Mutations in a minibinder against a phage protein

The target is a phage protein: MTFDELKKNKPTTSWVEYDEDGEFFTEENISATNKALDTYINNLQQLGENPTEVEVMQVVKEVVIKLNELNIEHDHFIETMEREDLYDFIDTAARIAGLESEEDITEEWREW

The starting binder is: SLSPEEYLAELKASRHEMNQAMDRYLEAFKRVKHDPEAKARFIDEAVERLMEEFPDPAFQPIILPFRELLRRR

Every structure and binding effect described here is computed, not measured.

Step 1. Can you explain what L8F+R73V does to the binding of the starting design, our first template?

Result: It impairs predicted binding, so the template stays. Binder Arg73 forms salt bridges with target Glu84 and Asp88, whereas valine makes no lasting contact. Binder Phe8 rests against target Glu23 just as leucine does. The lost charge pairing is the likelier cause, though neither mutation is tested alone.

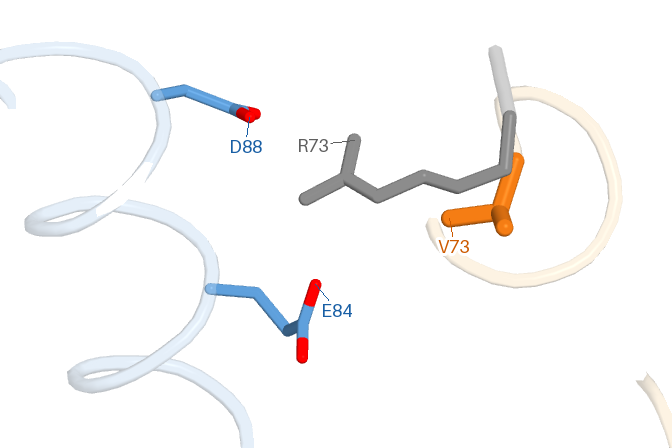
R73V near target Glu84 and Asp88, with the old side chain gray, the new one orange and target residues blue. In every panel, a dashed line is a polar contact in that particular model; the description keeps to bonds found in a majority of the models.

Step 2. Could you check whether L11N+F66M gives the target a stronger partner than the template?

Result: No, an equivalent one is predicted, and the template stands. Binder position 11 only grazes target Glu23 with either side chain. At binder position 66, methionine takes over phenylalanine's contact with target Met81, suggesting that another hydrophobic side chain can serve here.

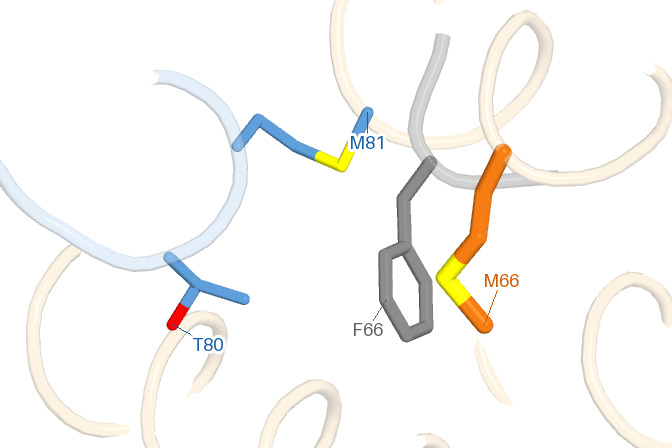
F66M beside target Thr80 and Met81.

Step 3. Is binding better after D23Y+P65W+R73K, or not?

Result: Not better. It is predicted to be far worse, and the mutations are dropped. Binder Asp23 hydrogen-bonds to target Thr80 and pairs with target Arg83, while tyrosine hardly engages either. Binder Lys73 keeps the salt bridge to target Glu84 but not to Asp88. Binder Trp65 gains contact with target Tyr18, Met81 and Asp85, which apparently cannot offset these polar losses.

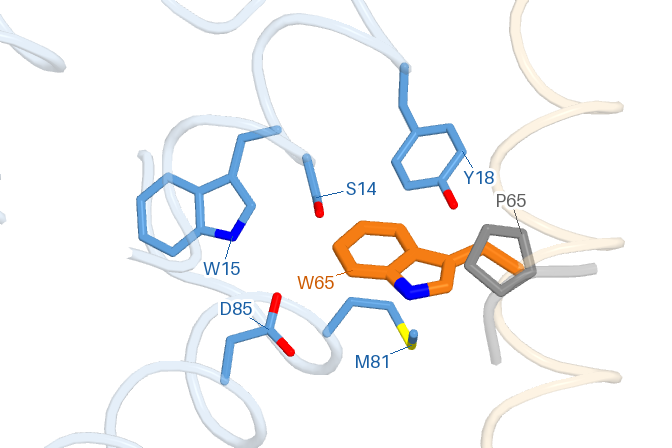
P65W among target Ser14, Trp15, Tyr18, Met81 and Asp85.

Step 4. Is it true that R15Y+N19E+P61G would leave binding unaffected?

Result: No, modelled binding drops, so the template is retained. Binder Tyr15 replaces arginine's salt bridges to target Glu79 and Glu82 with a hydrogen bond to Glu82. Binder Glu19 brings a negative charge close to those same glutamates, and Gly61 gives up most of proline's contact with target Tyr18. Charge repulsion is a plausible contributor.

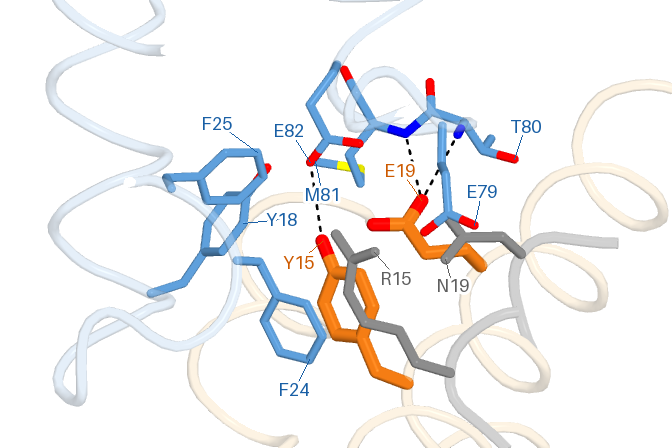
N19E and R15Y with target Phe24, Glu79, Thr80, Met81 and Glu82.

Step 5. What does R15Y+N19Q do to binding?

Result: It leaves predicted binding about unchanged and is not carried forward. Binder Tyr15 still lies against target Phe24, without arginine's salt bridges. The neutral binder Gln19 hydrogen-bonds to target Glu82 and the backbone of Met81, which may compensate. Since tyrosine is tolerated here, the previous drop probably owes more to N19E or P61G.

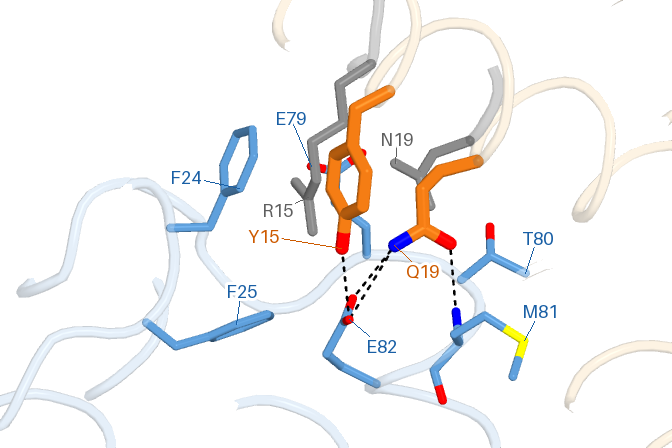
N19Q and R15Y with target Phe24, Glu79, Met81 and Glu82.

Step 6. Does S14A+P65R give the target a stronger partner than the template?

Result: Yes, a far stronger one by prediction, and it becomes the template. Binder Pro65 only brushes target Tyr18 and Met81. Arginine settles against them, hydrogen-bonds to the target's Ser14 and forms a salt bridge with its Asp85, a natural fit for a long side chain with a positive tip. Binder Arg15 also gains a hydrogen bond to the backbone of target Phe77. The binder's own position 14 makes no stable contact before or after, though alanine may steady its helix.

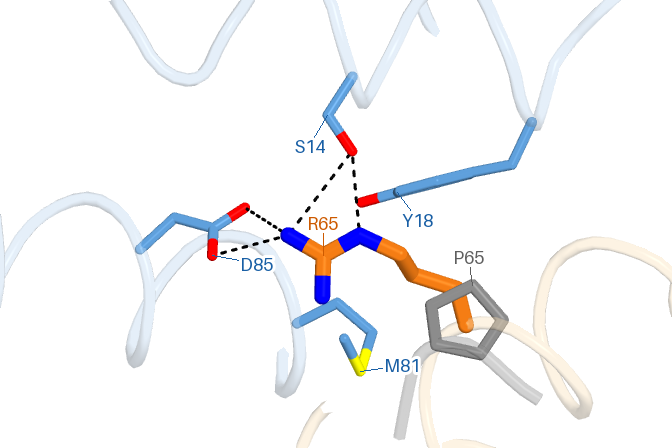
P65R with target Ser14, Tyr18, Met81 and Asp85.

Step 7. Is binding better after R65P, or not?

Result: No, it is computed to be worse, so the template keeps Arg65. Proline touches target Tyr18 but loses the links to Ser14, Met81 and Asp85, and binder Ile62 slips off that tyrosine. Because binder Ala14 remains, this reversal shows that the arginine itself contributes in this template.

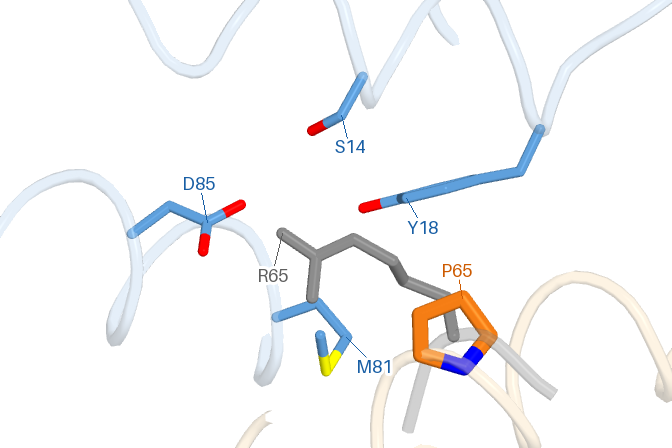
R65P with target Ser14, Tyr18, Met81 and Asp85.

Step 8. Is it true that P61R would leave binding unaffected?

Result: Yes, predicted binding is essentially unaffected, and the template stays. Binder Pro61 sits against target Tyr18. Arginine instead hydrogen-bonds to that residue's backbone and lies along target Glu20, apparently an even trade.

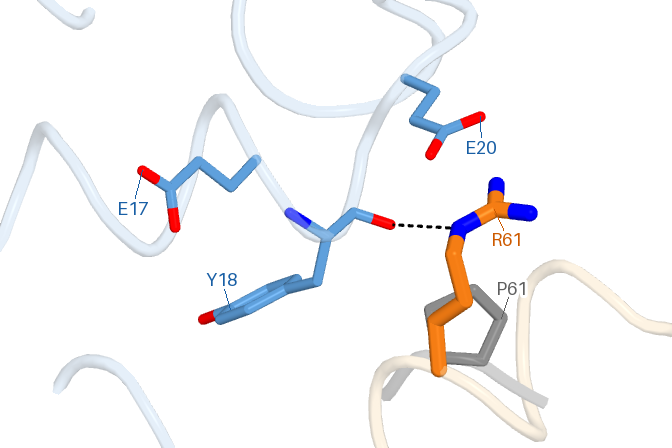
P61R beside target Glu17, Tyr18 and Glu20.

Step 9. Can you explain what R15L+A58K does to binding?

Result: It impairs modelled binding and is set aside. Binder Leu15 keeps the contact with target Phe24 but cannot reproduce arginine's salt bridges to Glu79 and Glu82 or its hydrogen bond to the Phe77 backbone. Binder Lys58 gains salt bridges to target Asp19 and Glu23. The losses at position 15 may outweigh that gain, although step 5 shows that arginine is replaceable in some settings.

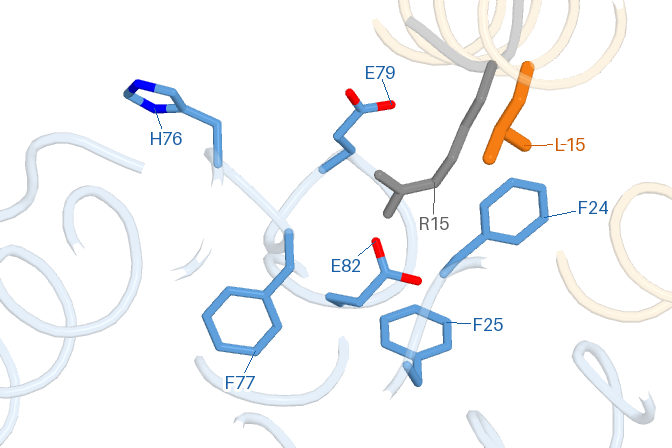
R15L among target Phe24, Phe77, Glu79 and Glu82.

Step 10. Could you check whether N19T gives the target a stronger partner?

Result: No, a far weaker one is predicted, and the template holds. The side chain of binder Asn19 hydrogen-bonds to the side chain and backbone of target Thr80. Threonine loses these bonds and the packing against Thr80, though the bond from its own backbone survives. Its branched shape may hold the hydroxyl at a poor angle.

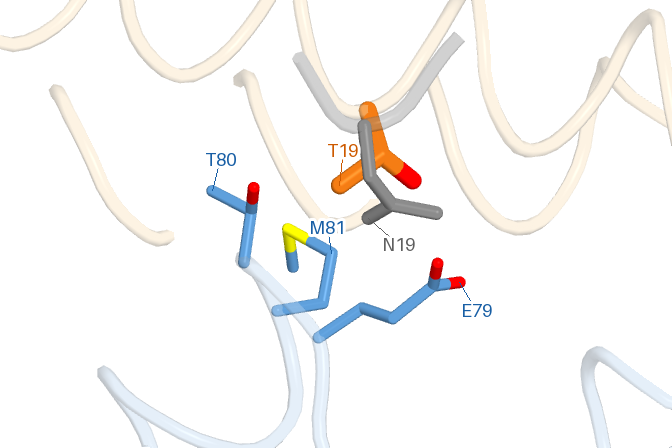
N19T beside target Glu79, Thr80 and Met81.

Step 11. Is binding better after F59L+P61R+R65P, or not?

Result: Better, yes, by prediction, and this is the new template. Binder Leu59 nestles against target Phe24, which phenylalanine scarcely touches. Binder Arg61 contacts target Tyr18 and Glu20 as in step 8 and adds a salt bridge to Asp21, while binder Pro65 retains only target Tyr18. Alone, P61R is neutral and R65P unfavorable, so the gain may come from F59L or from the combination.

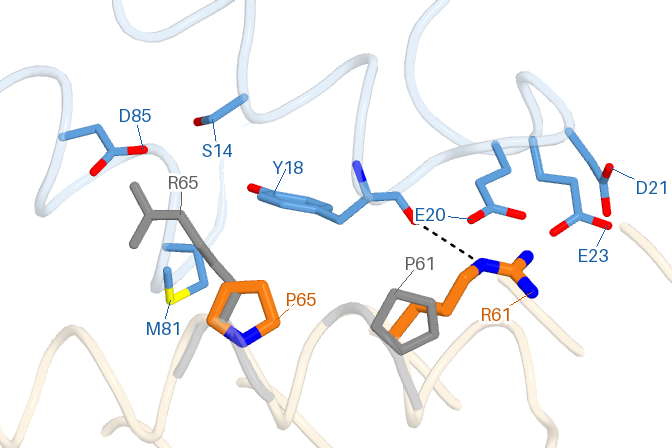
R65P and P61R with target Tyr18, Glu20, Asp21, Met81 and Asp85.

Step 12. Would R15P+R61A+I62M leave binding unaffected?

Result: No, predicted binding drops sharply, and the variant is discarded. In the template, binder Arg15 and Arg61 pair with acidic target residues, and binder Ile62 rests on target Tyr18 and Phe24. The variant cannot be placed reliably on the target, so there are no new contacts to read. Proline at position 15 may disrupt the binder's first helix, but its effect is not isolated.

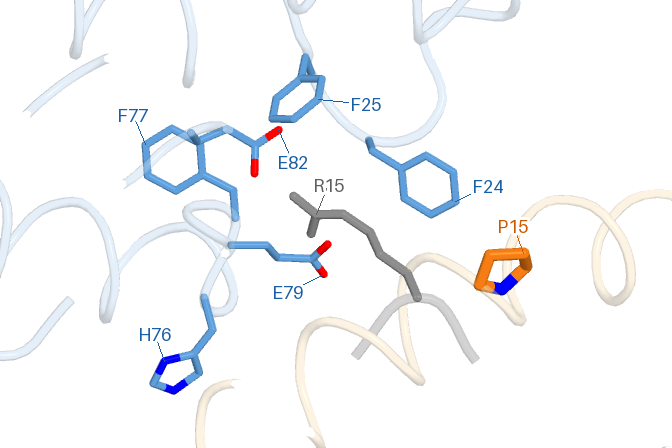
R15P with target Phe24, Phe77, Glu79 and Glu82.

Step 13. What does R61N+P65A do to binding?

Result: It leaves computed binding about the same, and the template is unchanged. Binder Ala65 touches target Tyr18 as proline does. Binder Asn61 loses arginine's bonds to target Asp21 and the Tyr18 backbone, which suggests that they are dispensable.

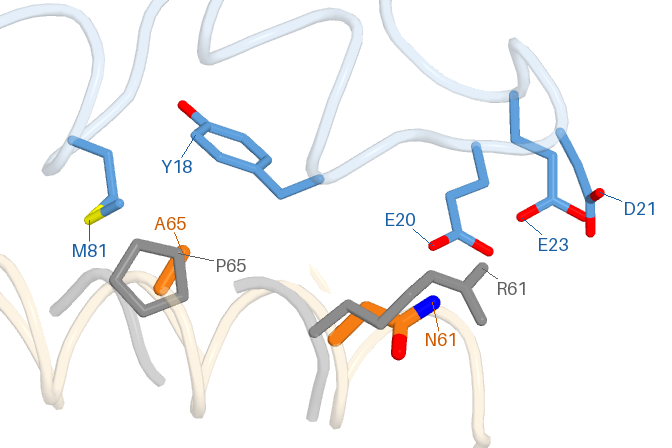
R61N and P65A near target Tyr18, Glu20 and Asp21.

Step 14. Does N19S give the target a stronger partner than the template?

Result: Yes, a stronger one is predicted, and it takes over as the template. Binder Ser19 keeps asparagine's hydrogen bond to the backbone of target Thr80 and trades the bond to that side chain for one to target Glu79. Elsewhere, binder Ile62 gains contact with target Met81, while binder Arg15 loses its Glu79 salt bridge and Leu59 eases off target Phe24. Small and unbranched, serine may position its hydroxyl in a way threonine cannot.

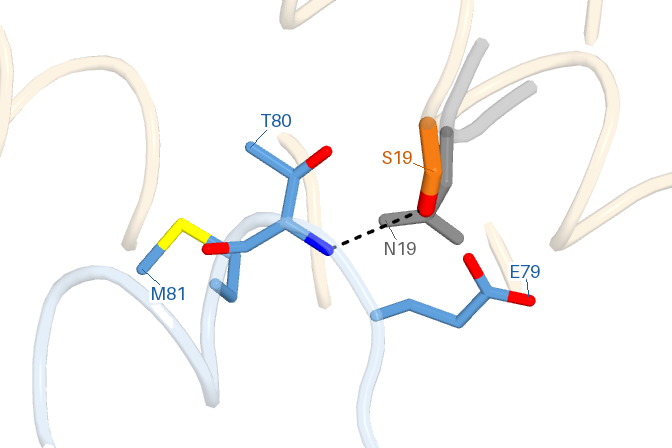
N19S beside target Glu79, Thr80 and Met81.

Step 15. Is binding better after I62R, or not?

Result: No, it is predicted to be worse, so isoleucine stays. Binder Ile62 fits against target Tyr18, Phe24 and Met81, whereas arginine shifts to Phe24 and Phe25. Binder Ser19 and Arg61 also lose hydrogen bonds to the target backbone. A charged side chain probably suits this hydrophobic patch poorly.

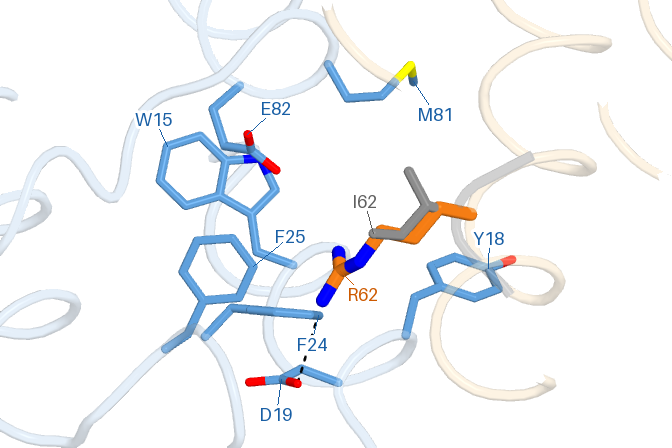
I62R among target Tyr18, Phe24, Phe25 and Met81.

Step 16. Is it true that P55G+P65K would leave binding unaffected?

Result: Yes, essentially no change is predicted, and the template stays. Binder position 55 lies in a loop and has no lasting target contact either way. Binder Lys65 leans on target Tyr18 like proline, without the Asp85 salt bridge that arginine makes. Some contacts fade at no evident cost, including the bond from binder Ser19 to the backbone of target Thr80.

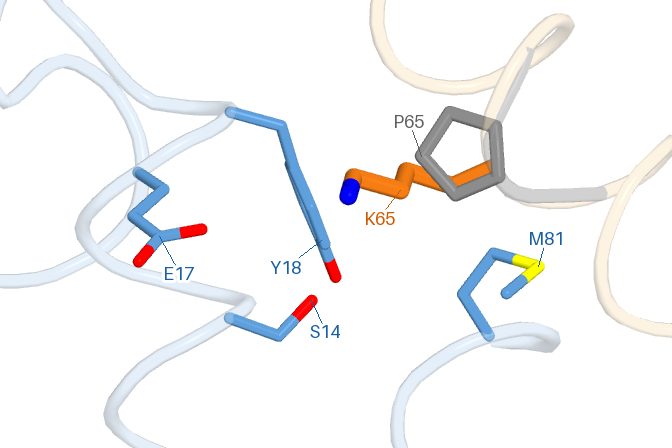
P65K near target Ser14, Glu17, Tyr18 and Met81.

The best design overall is the template from step 14. It carries S14A+N19S+F59L+P61R, has a confidently modelled interface and is predicted to bind far better than the start.

Its sequence is: SLSPEEYLAELKAARHEMSQAMDRYLEAFKRVKHDPEAKARFIDEAVERLMEEFPDPALQRIILPFRELLRRR

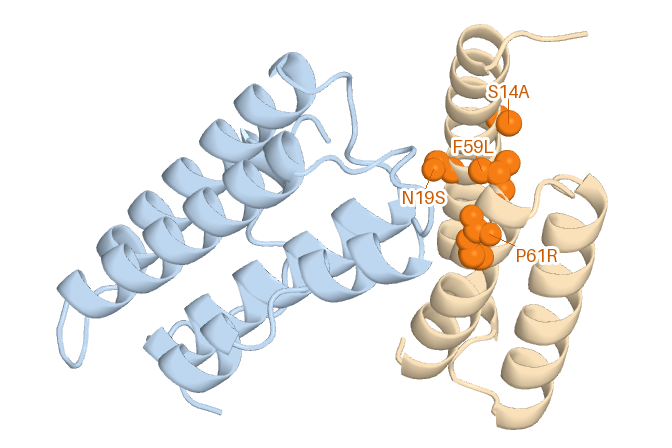
The final complex, with the target pale blue, the binder pale orange and side chains that differ from the start as orange spheres.

So what does this target want from a binder?

The predictions favor hydrophobic packing surrounded by polar and positive groups that complement an acidic surface. On the binder's first helix, position 19 is especially sensitive: facing target Glu79 and Thr80, serine does best, asparagine serves and threonine fares badly. Binder Arg15 combines packing on target Phe24 with a salt bridge to Glu82, though tyrosine is tolerated alongside binder Gln19. Binder Asp23 supplies a negative partner for target Arg83.

On the third helix, the predictions favor nonpolar side chains at binder positions 62 and 66, which between them cover target Tyr18, Phe24 and Met81. Positions 61 and 65 accept several residues, although arginine at 65 beats proline in a direct comparison. At the binder's end, Arg73 pairs with target Glu84 and Asp88.

The clearest things to avoid in the binder are threonine at 19 and arginine at 62. Variants with glutamate at 19, leucine or proline at 15, tyrosine at 23 or a replacement for Arg73 are also predicted to bind less well, but each carries other mutations that may share the blame.